# Mutations in a nanobody modelled against a Staphylococcus aureus pathogenicity island protein

The nanobody covered a surface of strands and loops on a Staphylococcus aureus pathogenicity island protein, where leucine and isoleucine side chains lay among acidic residues and a few lysines. All structures and effects described here were computed, and none was confirmed by experiment.

Target sequence: MQNLLRTSVQENKIFQSLSSQTKSILLKKIMRYKKNDYLQFSTFEDTHISKQEFYILMSDLEDKKLVSKVLEVYSPYTKNSTGLILDEIIHFNDTLICDETDEDFEITPDNVKVKYKVII

Starting nanobody sequence: QVQLQESGGGLVQPGGSLRLSCAASGRIFDDDRMSWFRQAPGKEREFVAVAIWSSGSTFYADSVQGRFTVSRDDAKNTVYLQMNSLKPEDTAVYYCAIGTRRGRTYRYQYWGQGTQVTVSS

Backbone model:
């Protein structure tokens, strides 16, 4: 499983365009991920991959069914993670009631963080 | 109608490990999420980890990814939080909560009383 993930990353054209140092660090970090772990851009910032490059790479891995997109819901009031994790994108328009009882908000693209679950 | 009981907190040296448990009494539905939160003195409560009952999926806050592991025992309606490589920053009261869904609305409806974790420097 990890060999397929490694091979798929190495074959990616965005990955191939990265500096040798970035390639090495990025690949080393990605190989530490196991099934059910979550990839996200913030963990890879120290590799110097750009946000756009990271999401293009993740999209390619998703097309190959190596990862699956998930949505972490953030409060628009506190700016913190609510801990609500949605497995499917159909859940936009659902509502989260804050535990303070006086607030609710709609789950929209503006208040979620996209992450990628390793599925192999 | 659900009661939650945390256990397993204590004092530990930096780099050490603890395992927290959260036992639920009452019915857990497939869409329910058993989550861990923590609150340090003078700080806002923050999300730590979640186990999604229906899928068996787990998810972690960035600050604990790779150090903490959630597991579950479905027969006991219990979730565990294995905490490794503990840091002084992990010192907090740890709360277990159940996130429920009613229609199209989510809420963290049930909360435990909390268990203290202290990581001494």
């Amino acid at each position: 499983m990890q060999n397929l993930l490694r091979t798929s990353v190495q074959e990616n054209k965005i990955f191939q365009s990265l500096s040798s140092q970035t390639k090495s660090i990025l690949l080393k970090k990605i190989m530490r991920y196991k099934k059910n772990d979550y990839l996200q851009f913030s963990t890879f910032e120290d590799t110097h991959i750009s946000k756009q490059e990271f999401y293009i790479l993740m999209s390619d891995l998703e097309d190959k069914k190596l990862v699956s997109k998930v949505l972490e819901v953030y409060s628009p009031y506190t700016k913190n993670s609510t801990g609500l994790i949605l497995d499917e994108i159909i859940h936009f328009n659902d509502t989260l009631i804050c535990d303070e009882t006086d607030e609710d908000f709609e789950i929209t693209p503006d208040n979620v963080k996209v992450k990628y679950k390793v599925i192999i | 109608q659900v009661q939650l009981q945390e256990s397993g907190g204590g004092l530990v040296q930096p780099g050490g490990s603890l395992r927290l448990s959260c036992a639920a009494s009452g019915r857990i539905f497939d869409d329910d999420r058993m989550s861990w939160f923590r609150q340090a003195p003078g700080k806002e409560r923050e999300f730590v980890a979640v186990a999604i009952w229906s899928s068996g999926s787990t998810f972690y806050a960035d600050s604990v990814q790779g150090r903490f592991t959630v597991s579950r025992d479905d027969a006991k309606n219990t979730v565990y939080l294995q905490m490794n490589s503990l840091k002084p920053e992990d010192t907090a009261v740890y709360y277990c909560a159940i996130g429920t869904r009613r229609g199209r609305t989510y809420r963290y409806q049930y909360w435990g009383q909390g268990t203290q974790v202290t990581v001494s420097s």

Numbering is sequential along each chain rather than by an antibody scheme, and all mutations were in the binder.

## 1. Y106L/Y108T

In CDR3, Y106 lay against target L84, L86, D94, L96 and I107, while Y108 hydrogen-bonded to the target backbone at T82–L84. The mutant was predicted to bind far worse than the starting design. No reliable complex emerged, perhaps because the smaller side chains could neither cover the hydrophobic patch nor reach the loop.

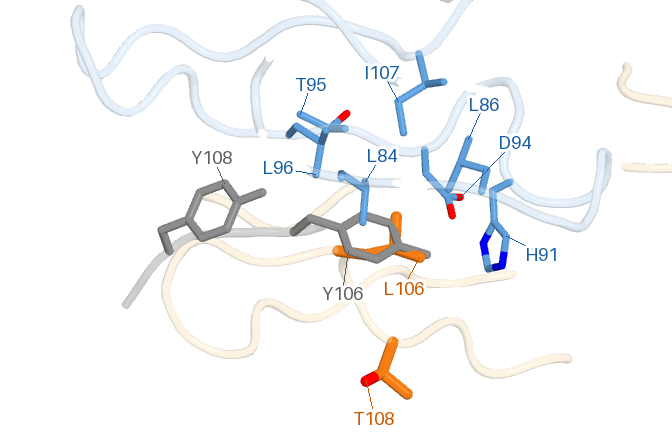
Y106L/Y108T near target L84, L86 and L96, with old side chains gray, new ones orange and target residues blue. These views use one predicted model apiece and draw its polar contacts as dashes; the description keeps to bonds found in a majority of the models.

## 2. R104S/T105S

CDR3 residue R104 formed a salt bridge with target D94, and T105 rested on target I97. Computed binding fell sharply, leaving the nanobody's placement uncertain. The serines removed a positive charge and a methyl group, and either loss could have mattered.

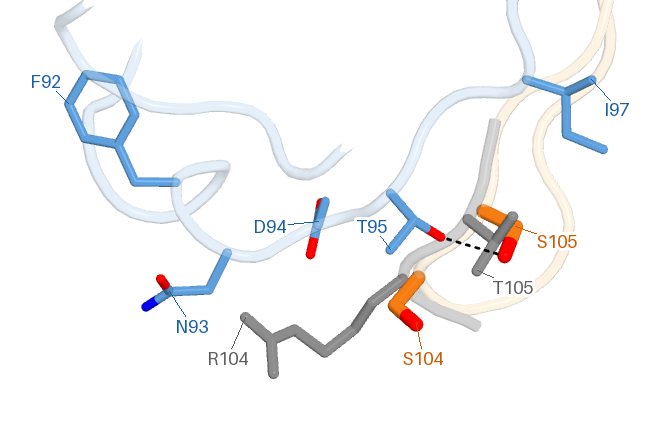
R104S/T105S beside target D94, T95 and I97.

## 3. R101Y/Y108Q

R101 in CDR3 also paired with target D94, while Y108 held the target T82–L84 loop. This combination was predicted to be beneficial and became the best design so far. Y101 lay against D94, and Q108 kept a hydrogen bond to the T82 backbone while reaching target D99. With R104 already supplying a charge, a second arginine may have been dispensable, though neither mutation was tested alone.

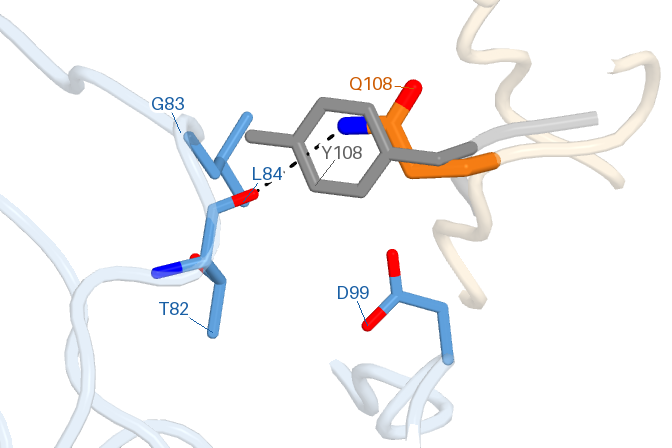
Y108Q with target T82, G83, L84 and D99.

## 4. T58I/Y101L

In CDR2, the backbone of T58 hydrogen-bonded to target Y38, and the newly introduced Y101 contacted target D94. By the model, the mutant was much less likely to bind than the best design so far. It had no dependable binding mode, possibly because leucine was a poor neighbour for the charged aspartate.

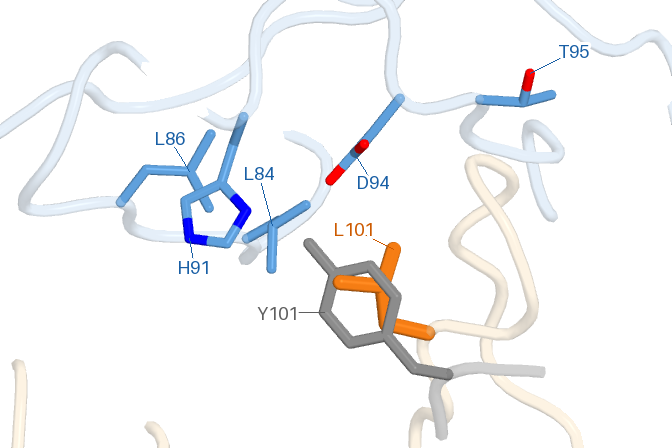
Y101L among target L84, L86 and D94.

## 5. T58N/R104Q

T58 had its backbone bond to target Y38, and R104 bonded to the target F92 backbone as well as D94. Computed binding went down. N58 only grazed Y38, while Q104 kept the backbone pairing with target T95 but lost the F92 bond and the salt bridge. The missing charge was a plausible cause.

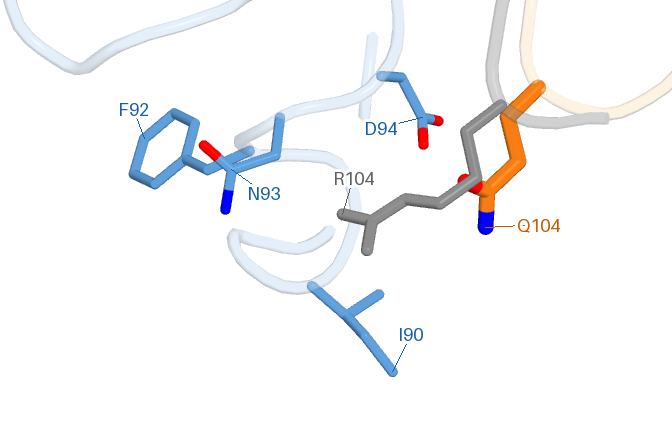
R104Q near target F92, N93 and D94.

## 6. F59W/Y101L

F59 in CDR2 nestled among target Y38, E72, I85 and K115, and Y101 met target D94. The pair was predicted to be severely damaging, with no convincing complex. Tryptophan might have crowded its site, but Y101L had already accompanied a similar decline.

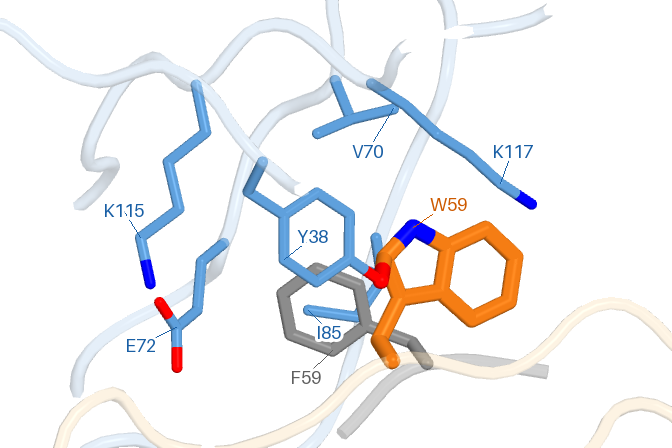
F59W amid target Y38, E72, I85 and K115.

## 7. F59L/T105D

These mutations replaced the ring beside target Y38 and I85 and the threonine lying on target T95 and I97. The mutant was predicted to bind much worse, and its position could not be established. Leucine offered less flat surface, while aspartate probably suited neither the hydrophobic I97 nor the nearby acidic residues.

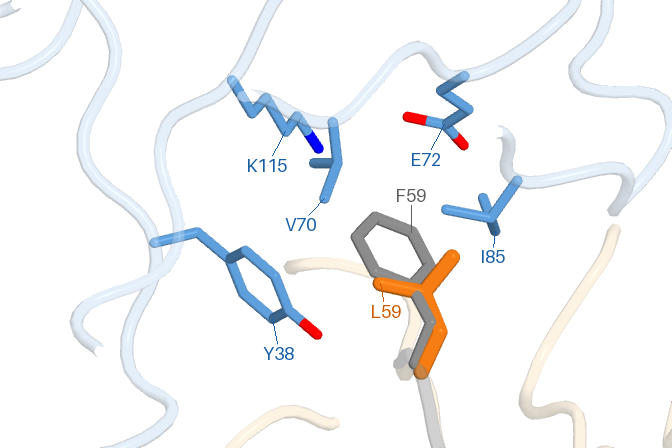
F59L with target Y38, V70, E72, I85 and K115.

## 8. F59N/R104N

Asparagine replaced both F59, which leaned on target Y38 and I85, and R104, the partner of target D94. The effect was predicted to be deleterious. N59 retained those neighbours and gained hydrogen bonds to target E72 and K115, but N104 made no salt bridge, and framework contacts shifted. The new bonds apparently did not make up for the lost ring and charge.

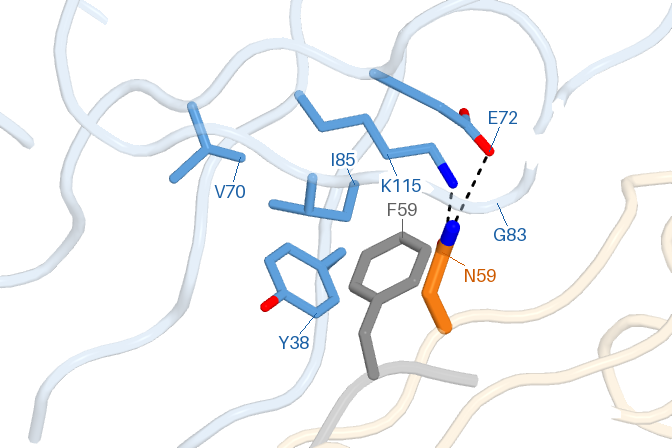
F59N facing target Y38, E72, I85 and K115.

## 9. Y101N/R104K

Both original side chains touched target D94, and R104 also reached the target F92 backbone. Computed binding dropped steeply, and no trustworthy arrangement was found. Lysine preserved the charge, so the loss of arginine's broad hydrogen-bonding group or of the tyrosine ring may have been responsible.

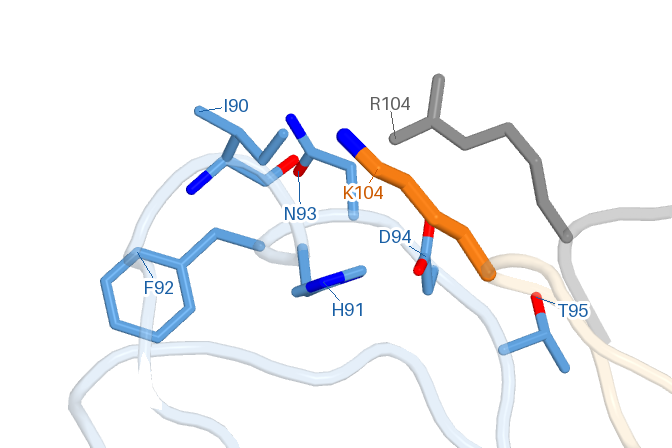
R104K alongside target F92, N93, D94 and T95.

## 10. Y101H/T105S

Y101 rested against target D94, and T105 against target T95 and I97. The model rated this mutant far less likely to bind and could not place it with confidence. Both substitutions were fairly conservative, suggesting that this stretch of CDR3 needed a close fit.

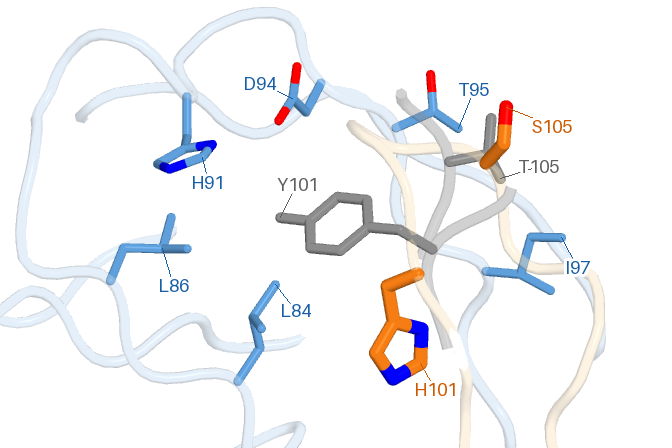
Y101H/T105S near target D94, T95 and I97.

## 11. T58R/R104S

T58 contacted target Y38 through its backbone, while R104 engaged target F92, D94 and T95. The mutant was predicted to bind worse. R58 merely brushed target N36 and K117, and S104 kept only the backbone pairing with T95, again pointing to the lost salt bridge. Because this complex held together, R104S alone was unlikely to explain the larger decline of mutant 2.

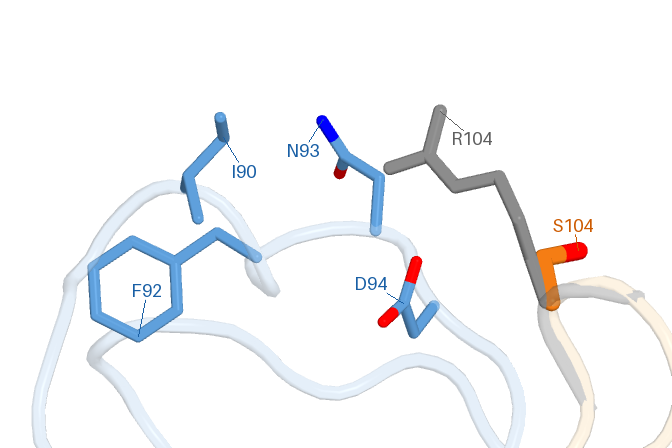
R104S next to target F92, N93 and D94.

## 12. R33I/R107F

R33 in CDR1 lay on target L84, while R107 in CDR3 covered target I97 and paired with target D102. Exchanging them was predicted to be highly deleterious, and no credible complex remained. Each arginine could provide both a nonpolar stem and a charged tip, a combination the hydrophobic replacements lacked.

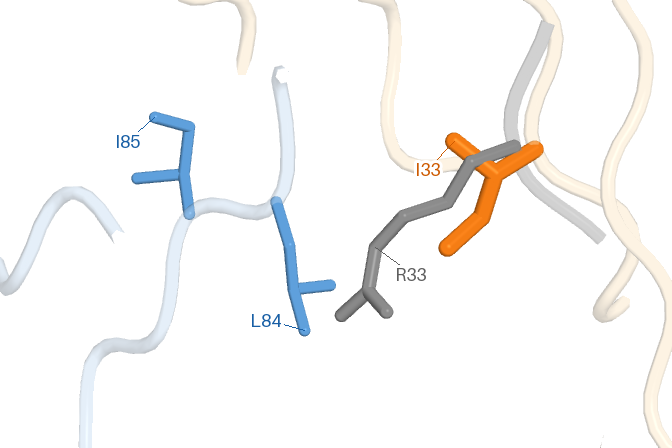
R33I beside target L84 and I85.

## 13. Y101F/R104T

The residues flanking target D94 were changed together, removing the hydroxyl of Y101 and the charge of R104. Binding was less likely, by the model. F101 left D94 and only skimmed target L84, while T104 touched D94 without a salt bridge. The aspartate seemed to prefer more polar partners.

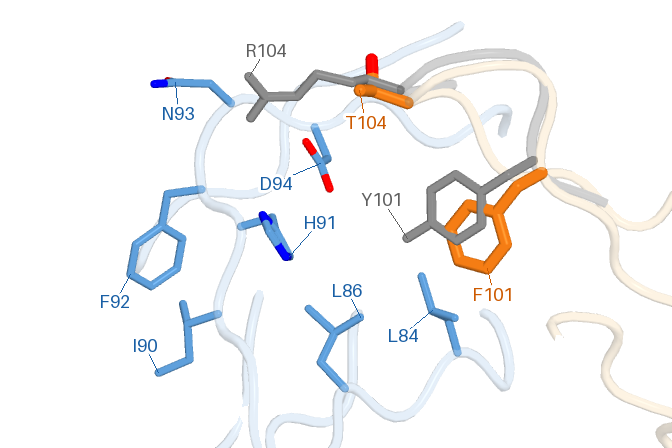
Y101F/R104T around target L84, L86 and D94.

## 14. Y101R/R104S

This mutant replaced the same neighbours of target D94, moving the arginine from position 104 back to 101. Computed binding went down sharply, with no well-defined complex. Although R101 had paired with D94 in the starting design, it apparently could not stand in for R104.

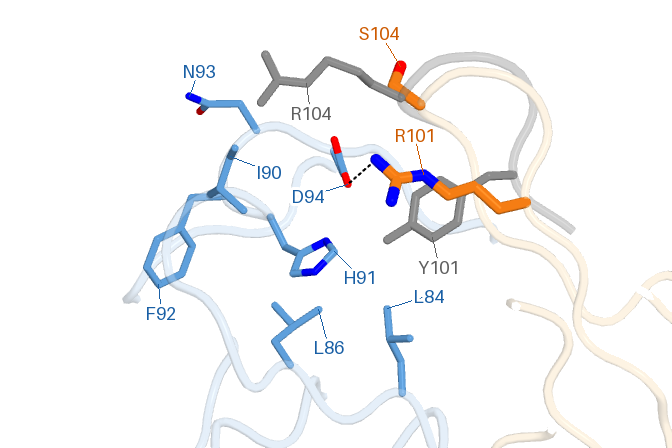
Y101R/R104S with target F92, N93 and D94.

## 15. S55D/T58V

In CDR2, S55 had no consistent target contact, and T58 made its backbone bond to target Y38. The mutant was predicted to bind better and replaced mutant 3 as the best design so far. D55 formed a salt bridge with target K117 and a backbone hydrogen bond to target N36. V58 scarcely touched the target, but binder S57 gained contacts with N36 and Y38. The added charge pair was a likely contributor, although valine might have helped reposition the loop.

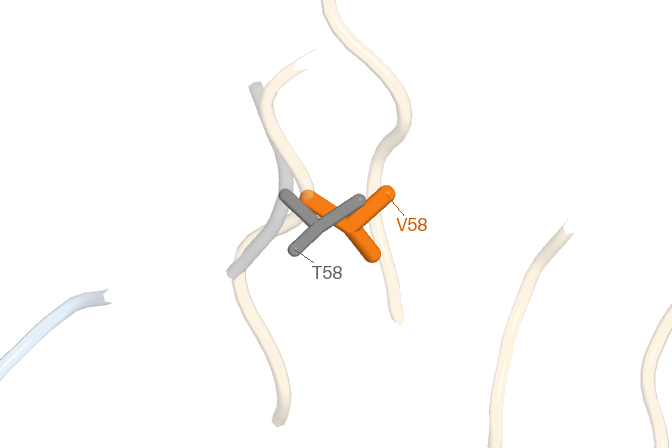
T58V, with no target residue close enough to be drawn.

## 16. T105S/Y106L

T105 lay on target T95 and I97, and Y106 covered target L84 and L96 while its backbone paired with the T95–I97 strand. The change was predicted to be very damaging, and the binding mode became uncertain. As in mutants 1 and 2, smaller side chains probably left this hydrophobic surface poorly covered.

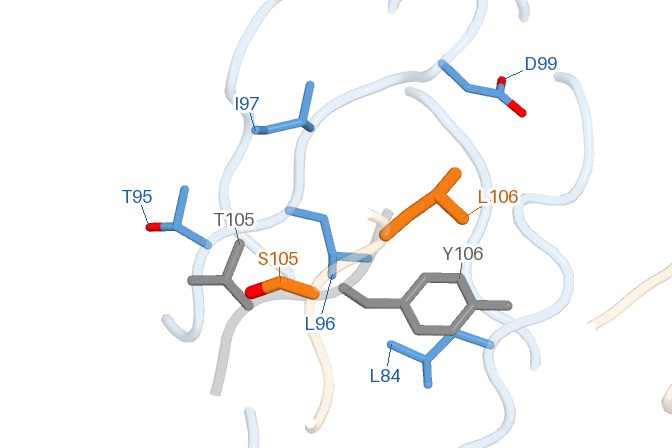
T105S/Y106L against target L84, T95, L96 and I97.

## 17. G99L/Q108H

In CDR3, G99 made no lasting contact, and Q108 now only grazed target T82 and D99. Computed binding went up, so both mutations were kept. H108 lay against target D99 and hydrogen-bonded to it, while binder L99 just reached target L84. Binder Y101 also gained a hydrogen bond to target D94. Firmer contacts with the aspartates may have helped, as may the reduced flexibility from replacing glycine.

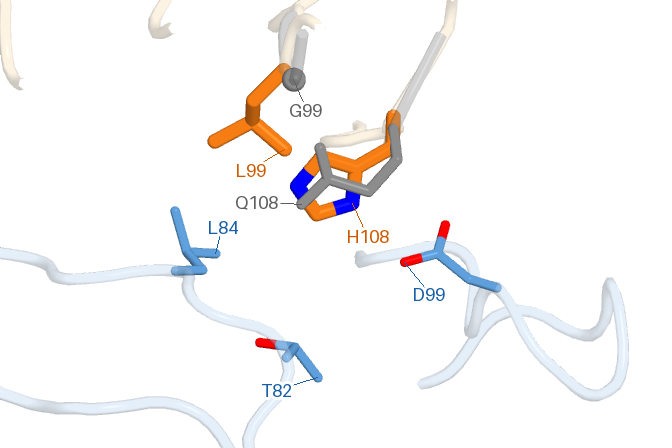
G99L/Q108H near target T82, L84 and D99.

## The final design and the target's preferences

Mutant 17 was the best overall, carrying S55D/T58V/G99L/R101Y/Y108H relative to the start. Its interface was modelled with confidence, and it was predicted to bind far better than the starting design.

Final nanobody sequence: QVQLQESGGGLVQPGGSLRLSCAASGRIFDDDRMSWFRQAPGKEREFVAVAIWSDGSVFYADSVQGRFTVSRDDAKNTVYLQMNSLKPEDTAVYYCAILTYRGRTYRHQYWGQGTQVTVSS

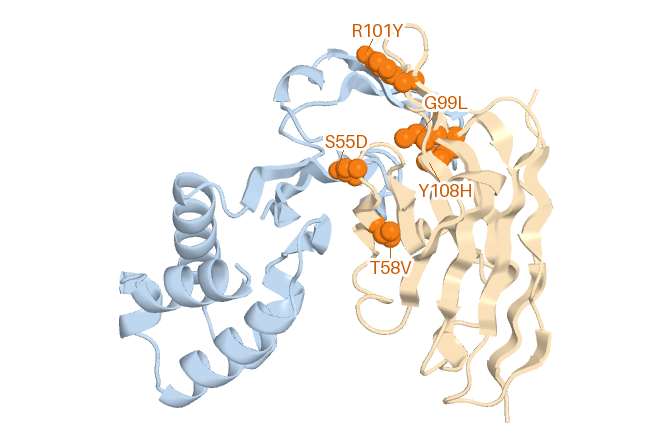
The final complex, with the target pale blue, the binder pale orange and side chains differing from the start as orange spheres.

Because mutations came in pairs, individual contributions remained inferences. The predictions favored a CDR3 backbone paired with the target T95–I97 strand, with threonine at binder position 105 against target I97 and tyrosine at 106 over target L84, L86, L96 and I107. They also favored complementary partners for the target's aspartates: R104 and Y101 for D94, H108 for D99, and R107 for D102.

In CDR2, the preferred combination placed F59 against target Y38 and I85 and an acidic residue at 55 opposite target K117. Binder R33 bonded to the target I85 backbone, and framework residues E44, R45, F47, D62 and W111 completed the interface.

The predictions argued against shrinking T105 or Y106, replacing F59, R104 or the newly gained Y101, or making R33 and R107 hydrophobic together. Modelled gains came instead from keeping that core and fitting the surrounding positions to nearby target charges.